# A nanobody against the helix and strand edge of RecT

A glutamate stands out from one helix of this site, a negative charge right beside an isoleucine and a turn away from a leucine. The target is RecT, a prophage-associated recombinational DNA repair protein from Staphylococcus, and the binder is a 113-residue nanobody, numbered sequentially along its chain. All structures here were computed, and every gain, loss or lack of change is an estimate rather than a measurement.

Target sequence: MANANSFKEQVSKNEVQETNNEKPKGPRQQVSDLLERMAPEIQKALPSHMSAERMARIAMTAISSNPQLLECNPRSLIGALLQASQIGLEPNTALGQAYLIPYYNHKKKEFEAQLQLSYLGLIELATRTGQYKAIYAHEVYKEDEFYYEYGLHKNLVHKPVDDPNGEPVGYYAVYHLQNGGFDFAYWTKNKIELHAGNYSKAVQKGWNSPWKTDFNAMAKKTVLKDLLKYAPKSIEISQAVGSDSKVTEINKQGEIIDITEYGQEALEG

Starting nanobody: DVQLQASGGGSVQAGGSLRLSCVASQNLSDFKVVGWYRQVPGSQRERVALILNGKEEYAGSVEGRFTISRDNAKNSIYLQMNNLKPEDSAVYYCRAQNDGAYWGQGTQVTVSS

Co-folded model of the target and the binder:
């Protein structure tokens, strides 16, 4: 129901001017025009090596992959695109590194764009540091041989079965550094579920979100984010983790502002 | 553990060609993403080319000049580099990824003017 109203209002407001010679602009052209008008503000927010022109191209590509983004508050869409640009990931491309997800905000009664990082996006950021030899994550099932210990003599052993039954009991992520260092994190499924409930309004309310549609992928991403928080040379990773799953917009000073609020629900595909 | 061994680097004059090879220690067919990165000292590693779900992606600076390929039967990833420029001089690293990501040791490419 709410999905149709914002486009109808936008289109009808655009018909105030004399239209004998011109048709109303479609939502895609309206976003393109907004990006062009906001280019000076966008350029202020971008890293010095990124242009507002490239930002516009990324936005139009993302909209082609998910036209429901046209229903979002345009400033939230630009905010999410700026977050992606600052961490150097292109959302909604075949690389699968990040996605812009339209969420319905029930309190504001409007759609807002949210940046979601994928597991592949985190791997790309780690690749850029040049410090990692391997990074991986796995589900752990009840039938698996699995053992871990923390402390001064960290150890993790996992011998998975080929065709496990049921749902995972836990998840882990591991990194190995080129210099020989390593670390890992293991979270039980219960800990993952508590985390999802504590930090996602959609999960708290039973609404649609990536936690509902692909729990295992979100669980592995969560453990990897936790592991990488304290990993060497992770400034770009820290920025990516800090911006993941937030709603943002750009102010007139070119600053990205976190406007995440209660009442968000992911759009159904 | 997955190990990747890159080879085929060397010195070449501008306009020349080189072919890089990367051999995996495990069955490469299990890997949905394979690719090449390069690094100049003091800079981040940058993506050169990937194969992701059968589709090739290239950095703009090498598009039309470089070609990535894979041969699953030989557990190998290749990068054909044509019309090389001095700006292509770097250490080149291969990458393979399934649920985890693995990187090989580098091979030096030097392009002289």
């Amino acid at each position: 129901m709410a999905n149709a109203n914002s486009f109808k209002e936008q289109v009808s407001k655009n018909e105030v001017q004399e239209t004998n010679n011109e048709k109303p602009k479609g939502p895609r052209q309206q976003v393109s025009d907004l990006l062009e008008r906001m280019a000076p503000e966008i350029q202020k927010a971008l890293p010095s090596h990124m242009s507002a022109e490239r930002m516009a191209r990324i936005a139009m590509t993302a909209i082609s992959s998910n036209p429901q983004l046209l229903e979002c508050n345009p400033r939230s869409l630009i905010g999410a695109l700026l977050q992606a640009s600052q961490i150097g990931l292109e959302p909604n491309t075949a690389l699968g590194q990040a996605y812009l997800i339209p969420y319905y905000n029930h309190k504001k009664k409007e759609f807002e764009a949210q940046l979601q990082l994928s597991y592949l996006g985190l791997i790309e950021l780690a690749t850029r540091t040049g410090q990692y030899k391997a990074i991986y994550a796995h589900e752990v099932y009840k039938e698996d041989e699995f053992y871990y210990e923390y402390g001064l003599h960290k150890n993790l052993v996992h011998k998975p079965v080929d065709d496990p039954n049921g749902e995972p009991v836990g998840y882990y992520a591991v990194y190995h550094l080129q210099n020989g260092g390593f670390d890992f994190a293991y979270w039980t499924k219960n800990k993952i579920e508590l985390h999802a409930g504590n930090y996602s309004k959609a999960v708290q309310k039973g609404w649609n979100s990536p936690w509902k549609t692909d729990f295992n992928a979100m669980a592995k991403k969560t453990v990897l984010k936790d592991l990488l928080k304290y990993a060497p040379k992770s400034i770009e990773i820290s920025q990516a983790v800090g911006s993941d799953s937030k709603v943002t917009e750009i102010n007139k000073q070119g600053e990205i502002i976190d406007i995440t609020e209660y009442g968000q629900e992911a759009l159904e595909g | 553990d997955v190990q990747l061994q890159a080879s085929g680097g060397g010195s070449v004059q501008a306009g020349g060609s080189l072919r890089l090879s990367c051999v995996a220690s495990q069955n490469l067919s299990d890997f949905k993403v394979v690719g090449w990165y390069r690094q100049v000292p003091g800079s981040q590693r940058e993506r050169v080319a990937l194969i992701l779900n059968g589709k090739e992606e290239y950095a703009g600076s090498v598009e039309g000049r470089f070609t990535i390929s894979r041969d699953n039967a030989k557990n190998s990833i290749y990068l054909q580099m044509n019309n090389l420029k001095p700006e292509d001089s770097a250490v080149y690293y291969c990458r393979a990824q399934n649920d985890g990501a693995y990187w090989g040791q580098g091979t030096q490419v030097t392009v002289s003017s």

In the starting model, that glutamate, target E124, formed salt bridges with binder R47 and R95 and a hydrogen bond with binder Y37. Binder A101 and W103 paired backbone to backbone with the target strand at I135 and K133, while L52 and E57 of CDR2 rested on target loop residue L95.

## CDR3 along the strand

The first mutant was G100L, at a CDR3 glycine that only grazed target Y119, I135 and Y136. Predicted binding was greatly reduced, and no reliable pose emerged. Glycine may permit a backbone shape or a close approach to the strand that leucine cannot.

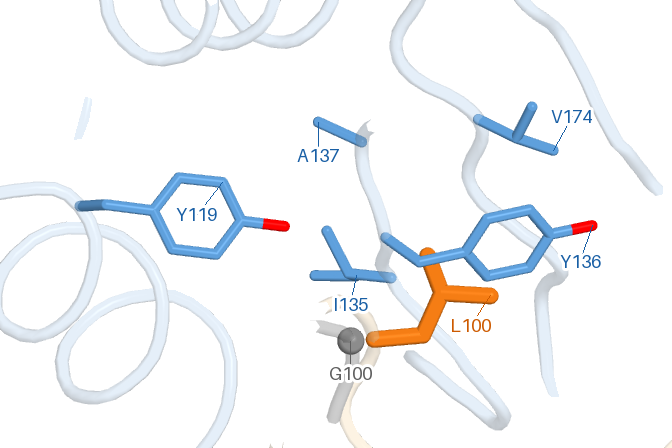
G100L overlaid on the earlier pose near target Y119, I135 and Y136, with the old residue gray, the new one orange and target residues blue. Throughout, dashed lines are the polar contacts of just the one model drawn; the text goes by what most predictions agree on, which may be fewer bonds.

Y102V replaced a binder tyrosine lying against target A134 and Y136. This mutant ranked far lower and could not be placed with confidence. A short, branched valine probably cannot cover the surface that the ring did.

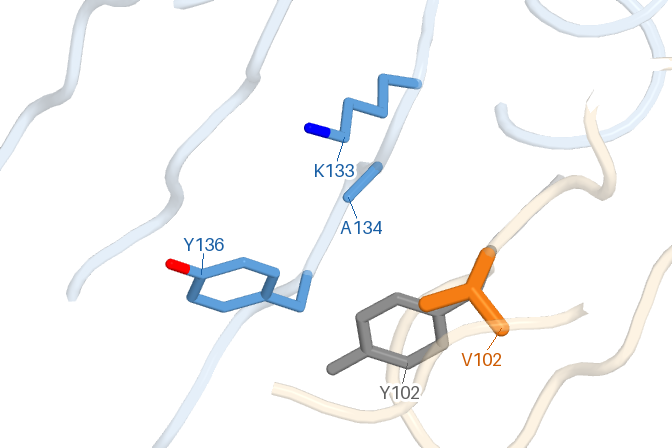
Y102V laid onto the earlier pose beside target K133, A134 and Y136.

R95K, D99G and Y102P came together. Binder R95 had bridged to target E124, D99 had hydrogen-bonded through its backbone to Y119, and Y102 had covered A134 and Y136. The combination is expected to hurt badly. With no dependable pose and three contacts disturbed at once, the blame could not be divided.

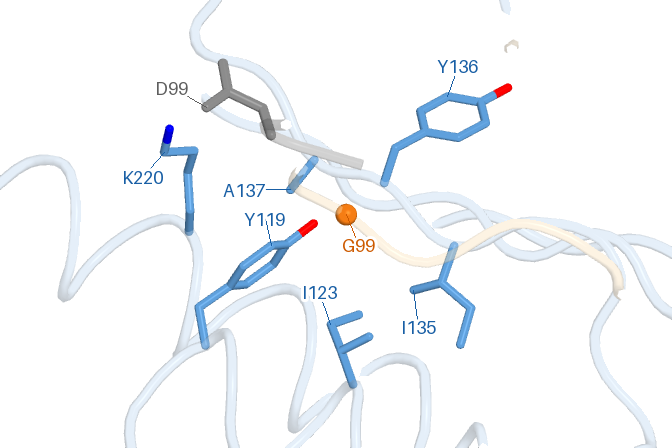
D99G superimposed on the earlier pose among target Y119, I123, I135 and A137.

Q97D changed a CDR3 glutamine in only light contact with target L120 and I123. It ranked far higher and became the best design so far. The aspartate touched the same pair just as lightly. Elsewhere, binder Y37 gained packing against target E124, and binder D99 exchanged its bond to Y119 for packing on H138. These small changes do not readily explain so large a gain.

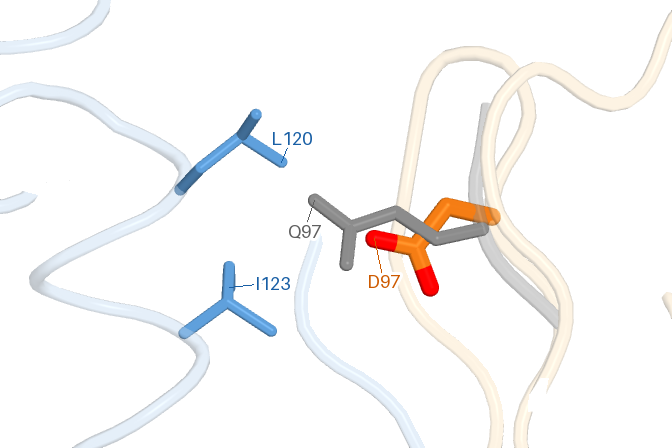
Q97D beside target L120 and I123.

## CDR2 at the L95 loop

On that background, L52E and K55R altered the binder leucine resting on target L95 and a lysine with no lasting target contact. Predicted binding fell steeply, leaving no trustworthy pose. A carboxylate against a leucine is the likelier culprit, though the edits were not separated.

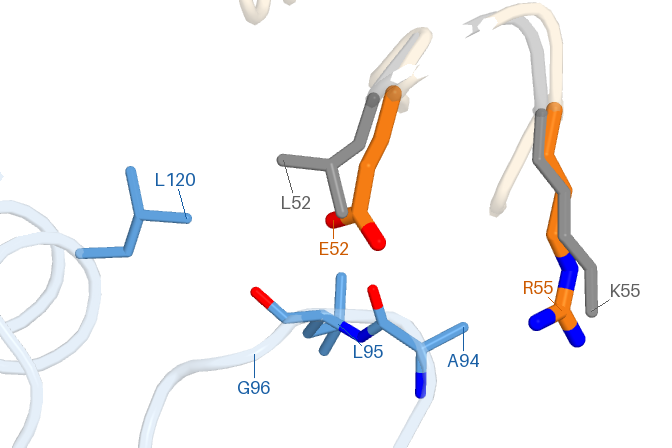
L52E and K55R overlaid on the earlier pose near target A94, L95 and L120.

## Between helix and strand

The next mutant combined V33N, D99N and A101I. Binder V33 had brushed target L120, D99 lay on H138, and A101 packed on I123 while pairing with the I135 backbone. Predicted binding improved, and all three edits were carried forward.

The pose shifted. Binder I101 kept the backbone pairing and spread across target I123, E124 and T127, N99 made two hydrogen bonds to the A137 backbone, and N33 lay lightly by A94 and L95. Binder Y37 lost its hold on the helix, but new salt bridges joined binder R47 to target E90 and binder E57 to target R54, at the price of bringing R47 near the like charge of R54. Fuller packing and longer strand pairing plausibly helped, but no single edit can claim the gain.

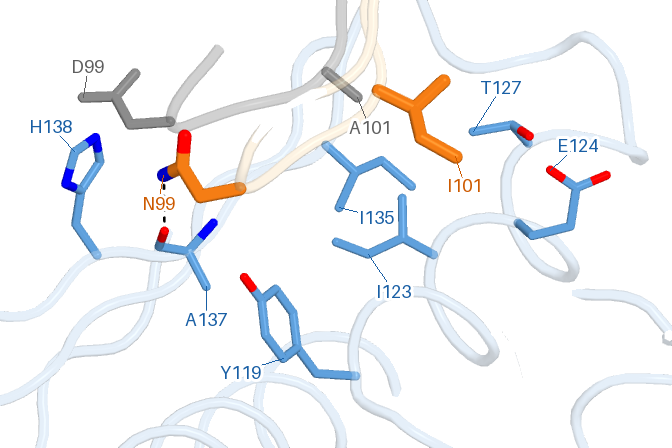
A101I and D99N with target I123, E124, T127, I135 and A137.

G100R and Y102E put charges in place of the binder glycine, now skimming target L120, I123, I135 and Y136, and the tyrosine on A134 and Y136. The pair is expected to reduce affinity sharply. No convincing pose was found, consistent with the earlier losses on enlarging position 100 or removing the ring at 102.

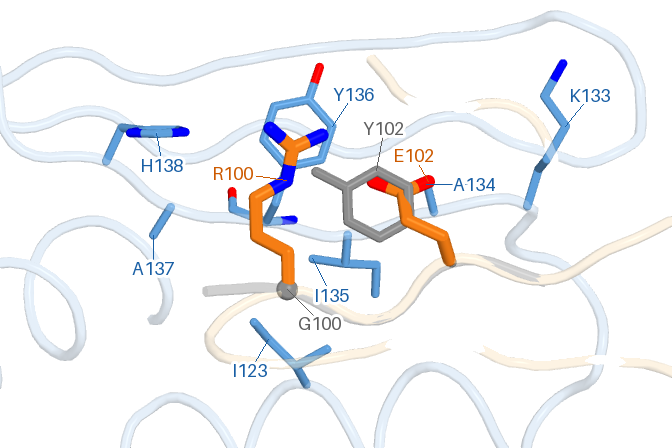
G100R and Y102E laid onto the earlier pose by target I123, A134, I135 and Y136.

L28I, L52I and N99D followed. Binder L28 had no regular target contact, L52 sat on target L95, and N99 was doubly bonded to A137. The mutant ranked far below the best design so far. I28 stayed clear of the target and I52 packed on A94 and L95, but D99 retained only the backbone-to-backbone bond, and the salt bridges to target E90 and R54 disappeared. Aspartate cannot donate a hydrogen bond as an amide can, which may account for part of the loss.

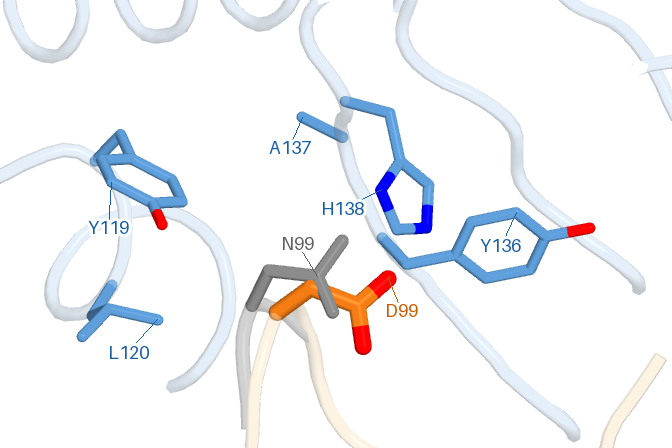
N99D near target Y136, A137 and H138.

Y102P was then tried alone, again removing the binder ring from target A134 and Y136. Predicted binding was much reduced, with no credible pose. Proline offers little packing surface and probably distorts the backbone between two residues that pair with the target strand.

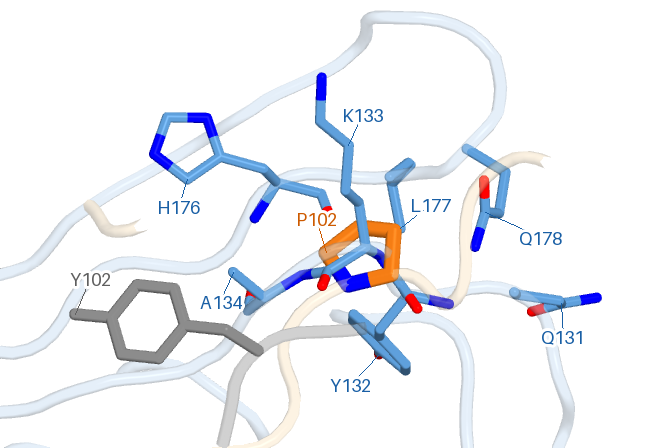
Y102P superimposed on the earlier pose near target K133, A134 and H176.

## The L95 loop and its surroundings

L52I returned with D97K. Binder L52 packed on target L95, which D97 only just reached. These edits are expected to hurt severely, and the complex could not be modelled confidently. Either the altered branching at 52 or the charge reversal at 97 could have been responsible.

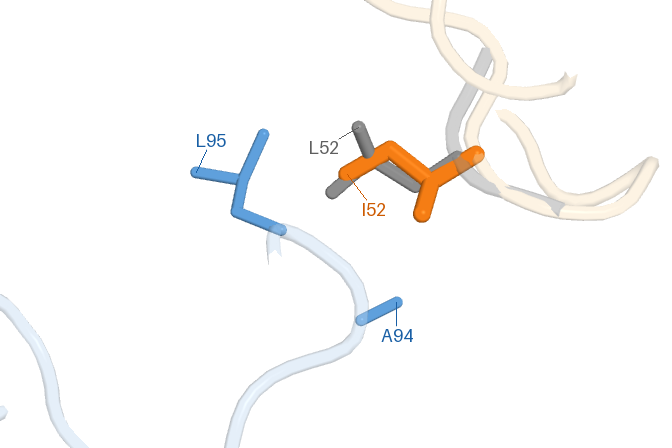
L52I overlaid on the earlier pose beside target A94 and L95.

N33L and L52F replaced the binder asparagine grazing target A94 and L95 and the leucine resting on L95. The result ranked far lower. F52 packed on both A94 and L95, while L33 hardly met L95. The contacts leave the drop unexplained, but added hydrophobic bulk here was not rewarded.

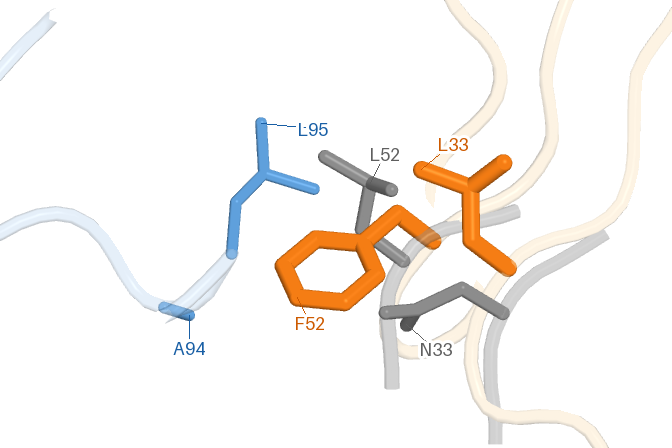
L52F and N33L against target A94 and L95.

D97Q and Y102W restored the binder's original glutamine, in place of an aspartate at the fringe of target L95, and enlarged the ring on A134 and Y136. Together they are expected to enhance affinity, and this became the best design so far. Q97 now hydrogen-bonded to the L95 backbone, and W102 covered the same two residues as tyrosine had, although binder I101 lost its packing on T127. Either edit might have supplied the gain. The glutamine had lacked this bond at the start, so its value may depend on the shifted pose.

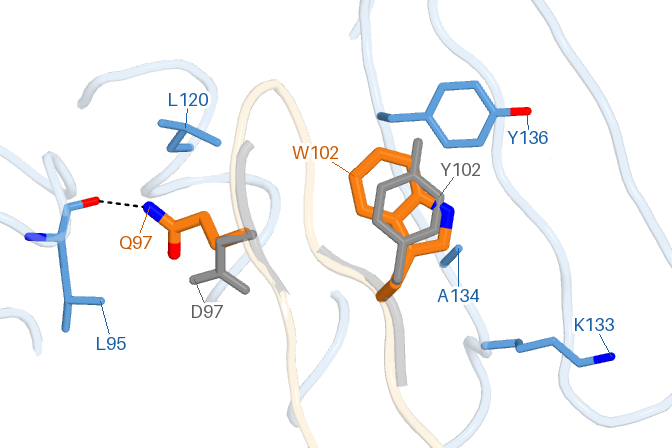
Y102W and D97Q with target L95, L120, A134 and Y136.

L50Y enlarged a CDR2 leucine that made only glancing contact with target L95. Predicted binding was reduced. The tyrosine merely brushed target R54, E90 and L95, and a hydrogen bond from binder N33 to the A94 backbone, present in the best design so far, was lost. The ring may have unsettled its neighbours without earning a firm contact.

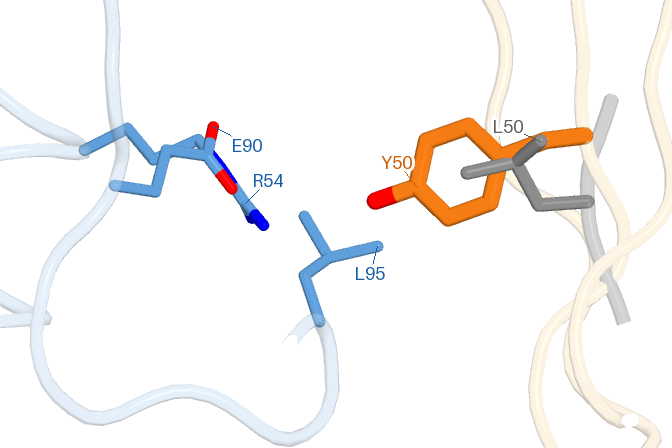
L50Y near target R54, E90 and L95.

## The outer face of the strand

W102M exchanged the binder indole on target A134 and Y136 for a flexible chain. It ranked lower. Methionine held A134 but lost Y136, and a new hydrogen bond from binder Q44 to target E236 did not compensate. A broad aromatic ring appears best suited to spanning both residues.

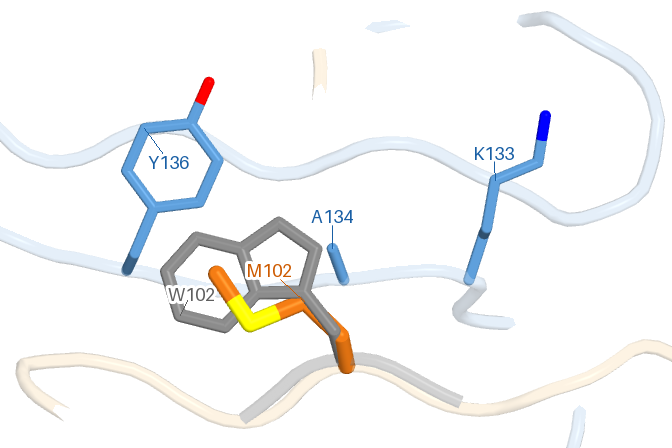
W102M beside target K133, A134 and Y136.

## Around the backbone of A94 and L95

N33V and N98T changed the binder asparagine bonded to the target A94 backbone and another that skirted Y119 and L120. Predicted binding was essentially unchanged, and neither edit was kept. V33 packed on L95, T98 remained peripheral, and binder Q44 bonded to E236. Packing may have offset the missing hydrogen bond at 33.

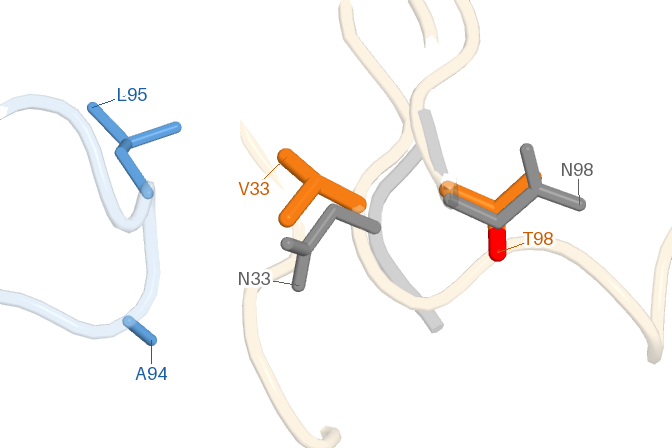
N33V and N98T, with target A94 and L95 drawn.

Q97M removed the binder amide bonded to the target L95 backbone. This edit is expected to hurt. Methionine packed on L95 and L120, but that bond was gone, as was the one from binder N33 to A94. In this pose, the polar contacts were apparently worth more than the added packing.

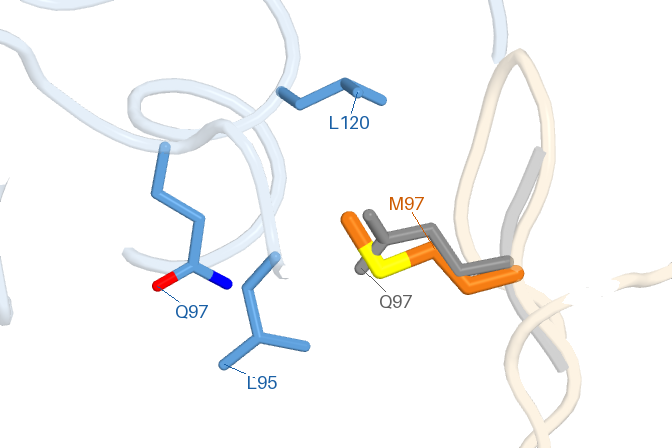
Q97M among target L95, Q97 and L120.

L50R placed a charge where the binder leucine had lightly touched target L95. The mutant ranked lower. R50 sat close to target R54, while binder R47 no longer did. Binder I101 regained T127, but N33 lost its bond to A94 and binder E46 its packing on target H49. As with tyrosine, a larger residue probably disturbed nearby contacts, here with possible repulsion as well.

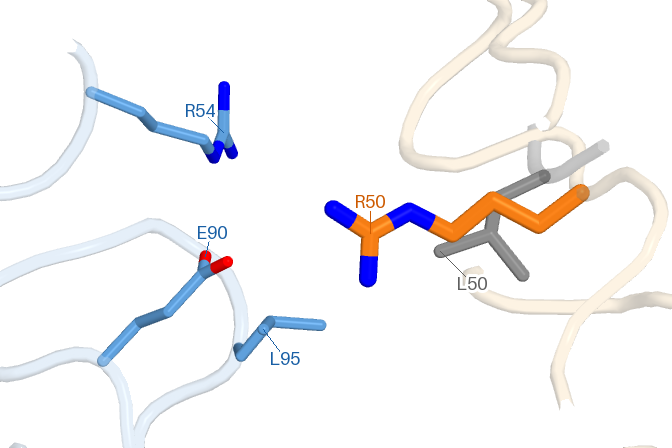
L50R near target R54, E90 and L95.

## What the site asks of a binder

The overall best design carried V33N, D99N, A101I and Y102W, with position 97 back at glutamine. It ranked far higher than the start, with a confidently predicted interface.

Final nanobody: DVQLQASGGGSVQAGGSLRLSCVASQNLSDFKNVGWYRQVPGSQRERVALILNGKEEYAGSVEGRFTISRDNAKNSIYLQMNNLKPEDSAVYYCRAQNNGIWWGQGTQVTVSS

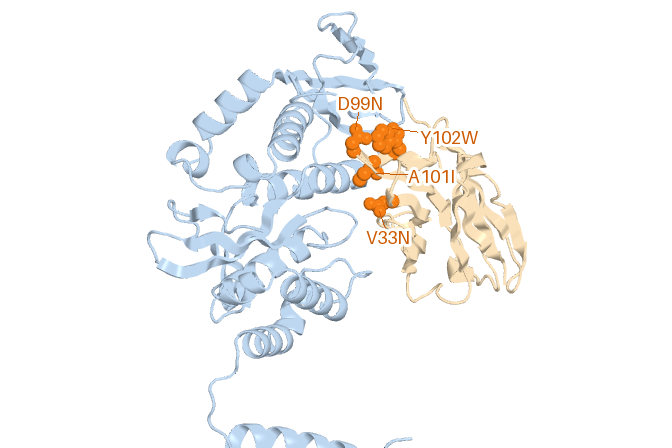
The whole final complex, with the target pale blue, the binder pale orange and side chains that differ from the start as orange spheres.

The predictions favor a binder that runs along the target strand, with the backbones of N99, I101 and W103 pairing with target A137, I135 and K133. They favor glycine at binder 100 and a large aromatic at 102, over target A134 and Y136. An amide at 99 and an isoleucine at 101, against the helix, also look suitable, though neither was tested alone.

At the target L95 loop, the models prefer leucines at binder 50 and 52 and, in the final pose, glutamine at 97; position 33 seems to accept asparagine or valine. Binder R95, R47 and E57 supply complementary charges for target E124, E90 and R54, although their individual worth was not established.

The predictions argue against bulk at 100, non-aromatic residues at 102, larger side chains at 50 and exchanging the amide at 97 for methionine. Replacing L52 also looks risky, although it was only ever changed alongside other edits.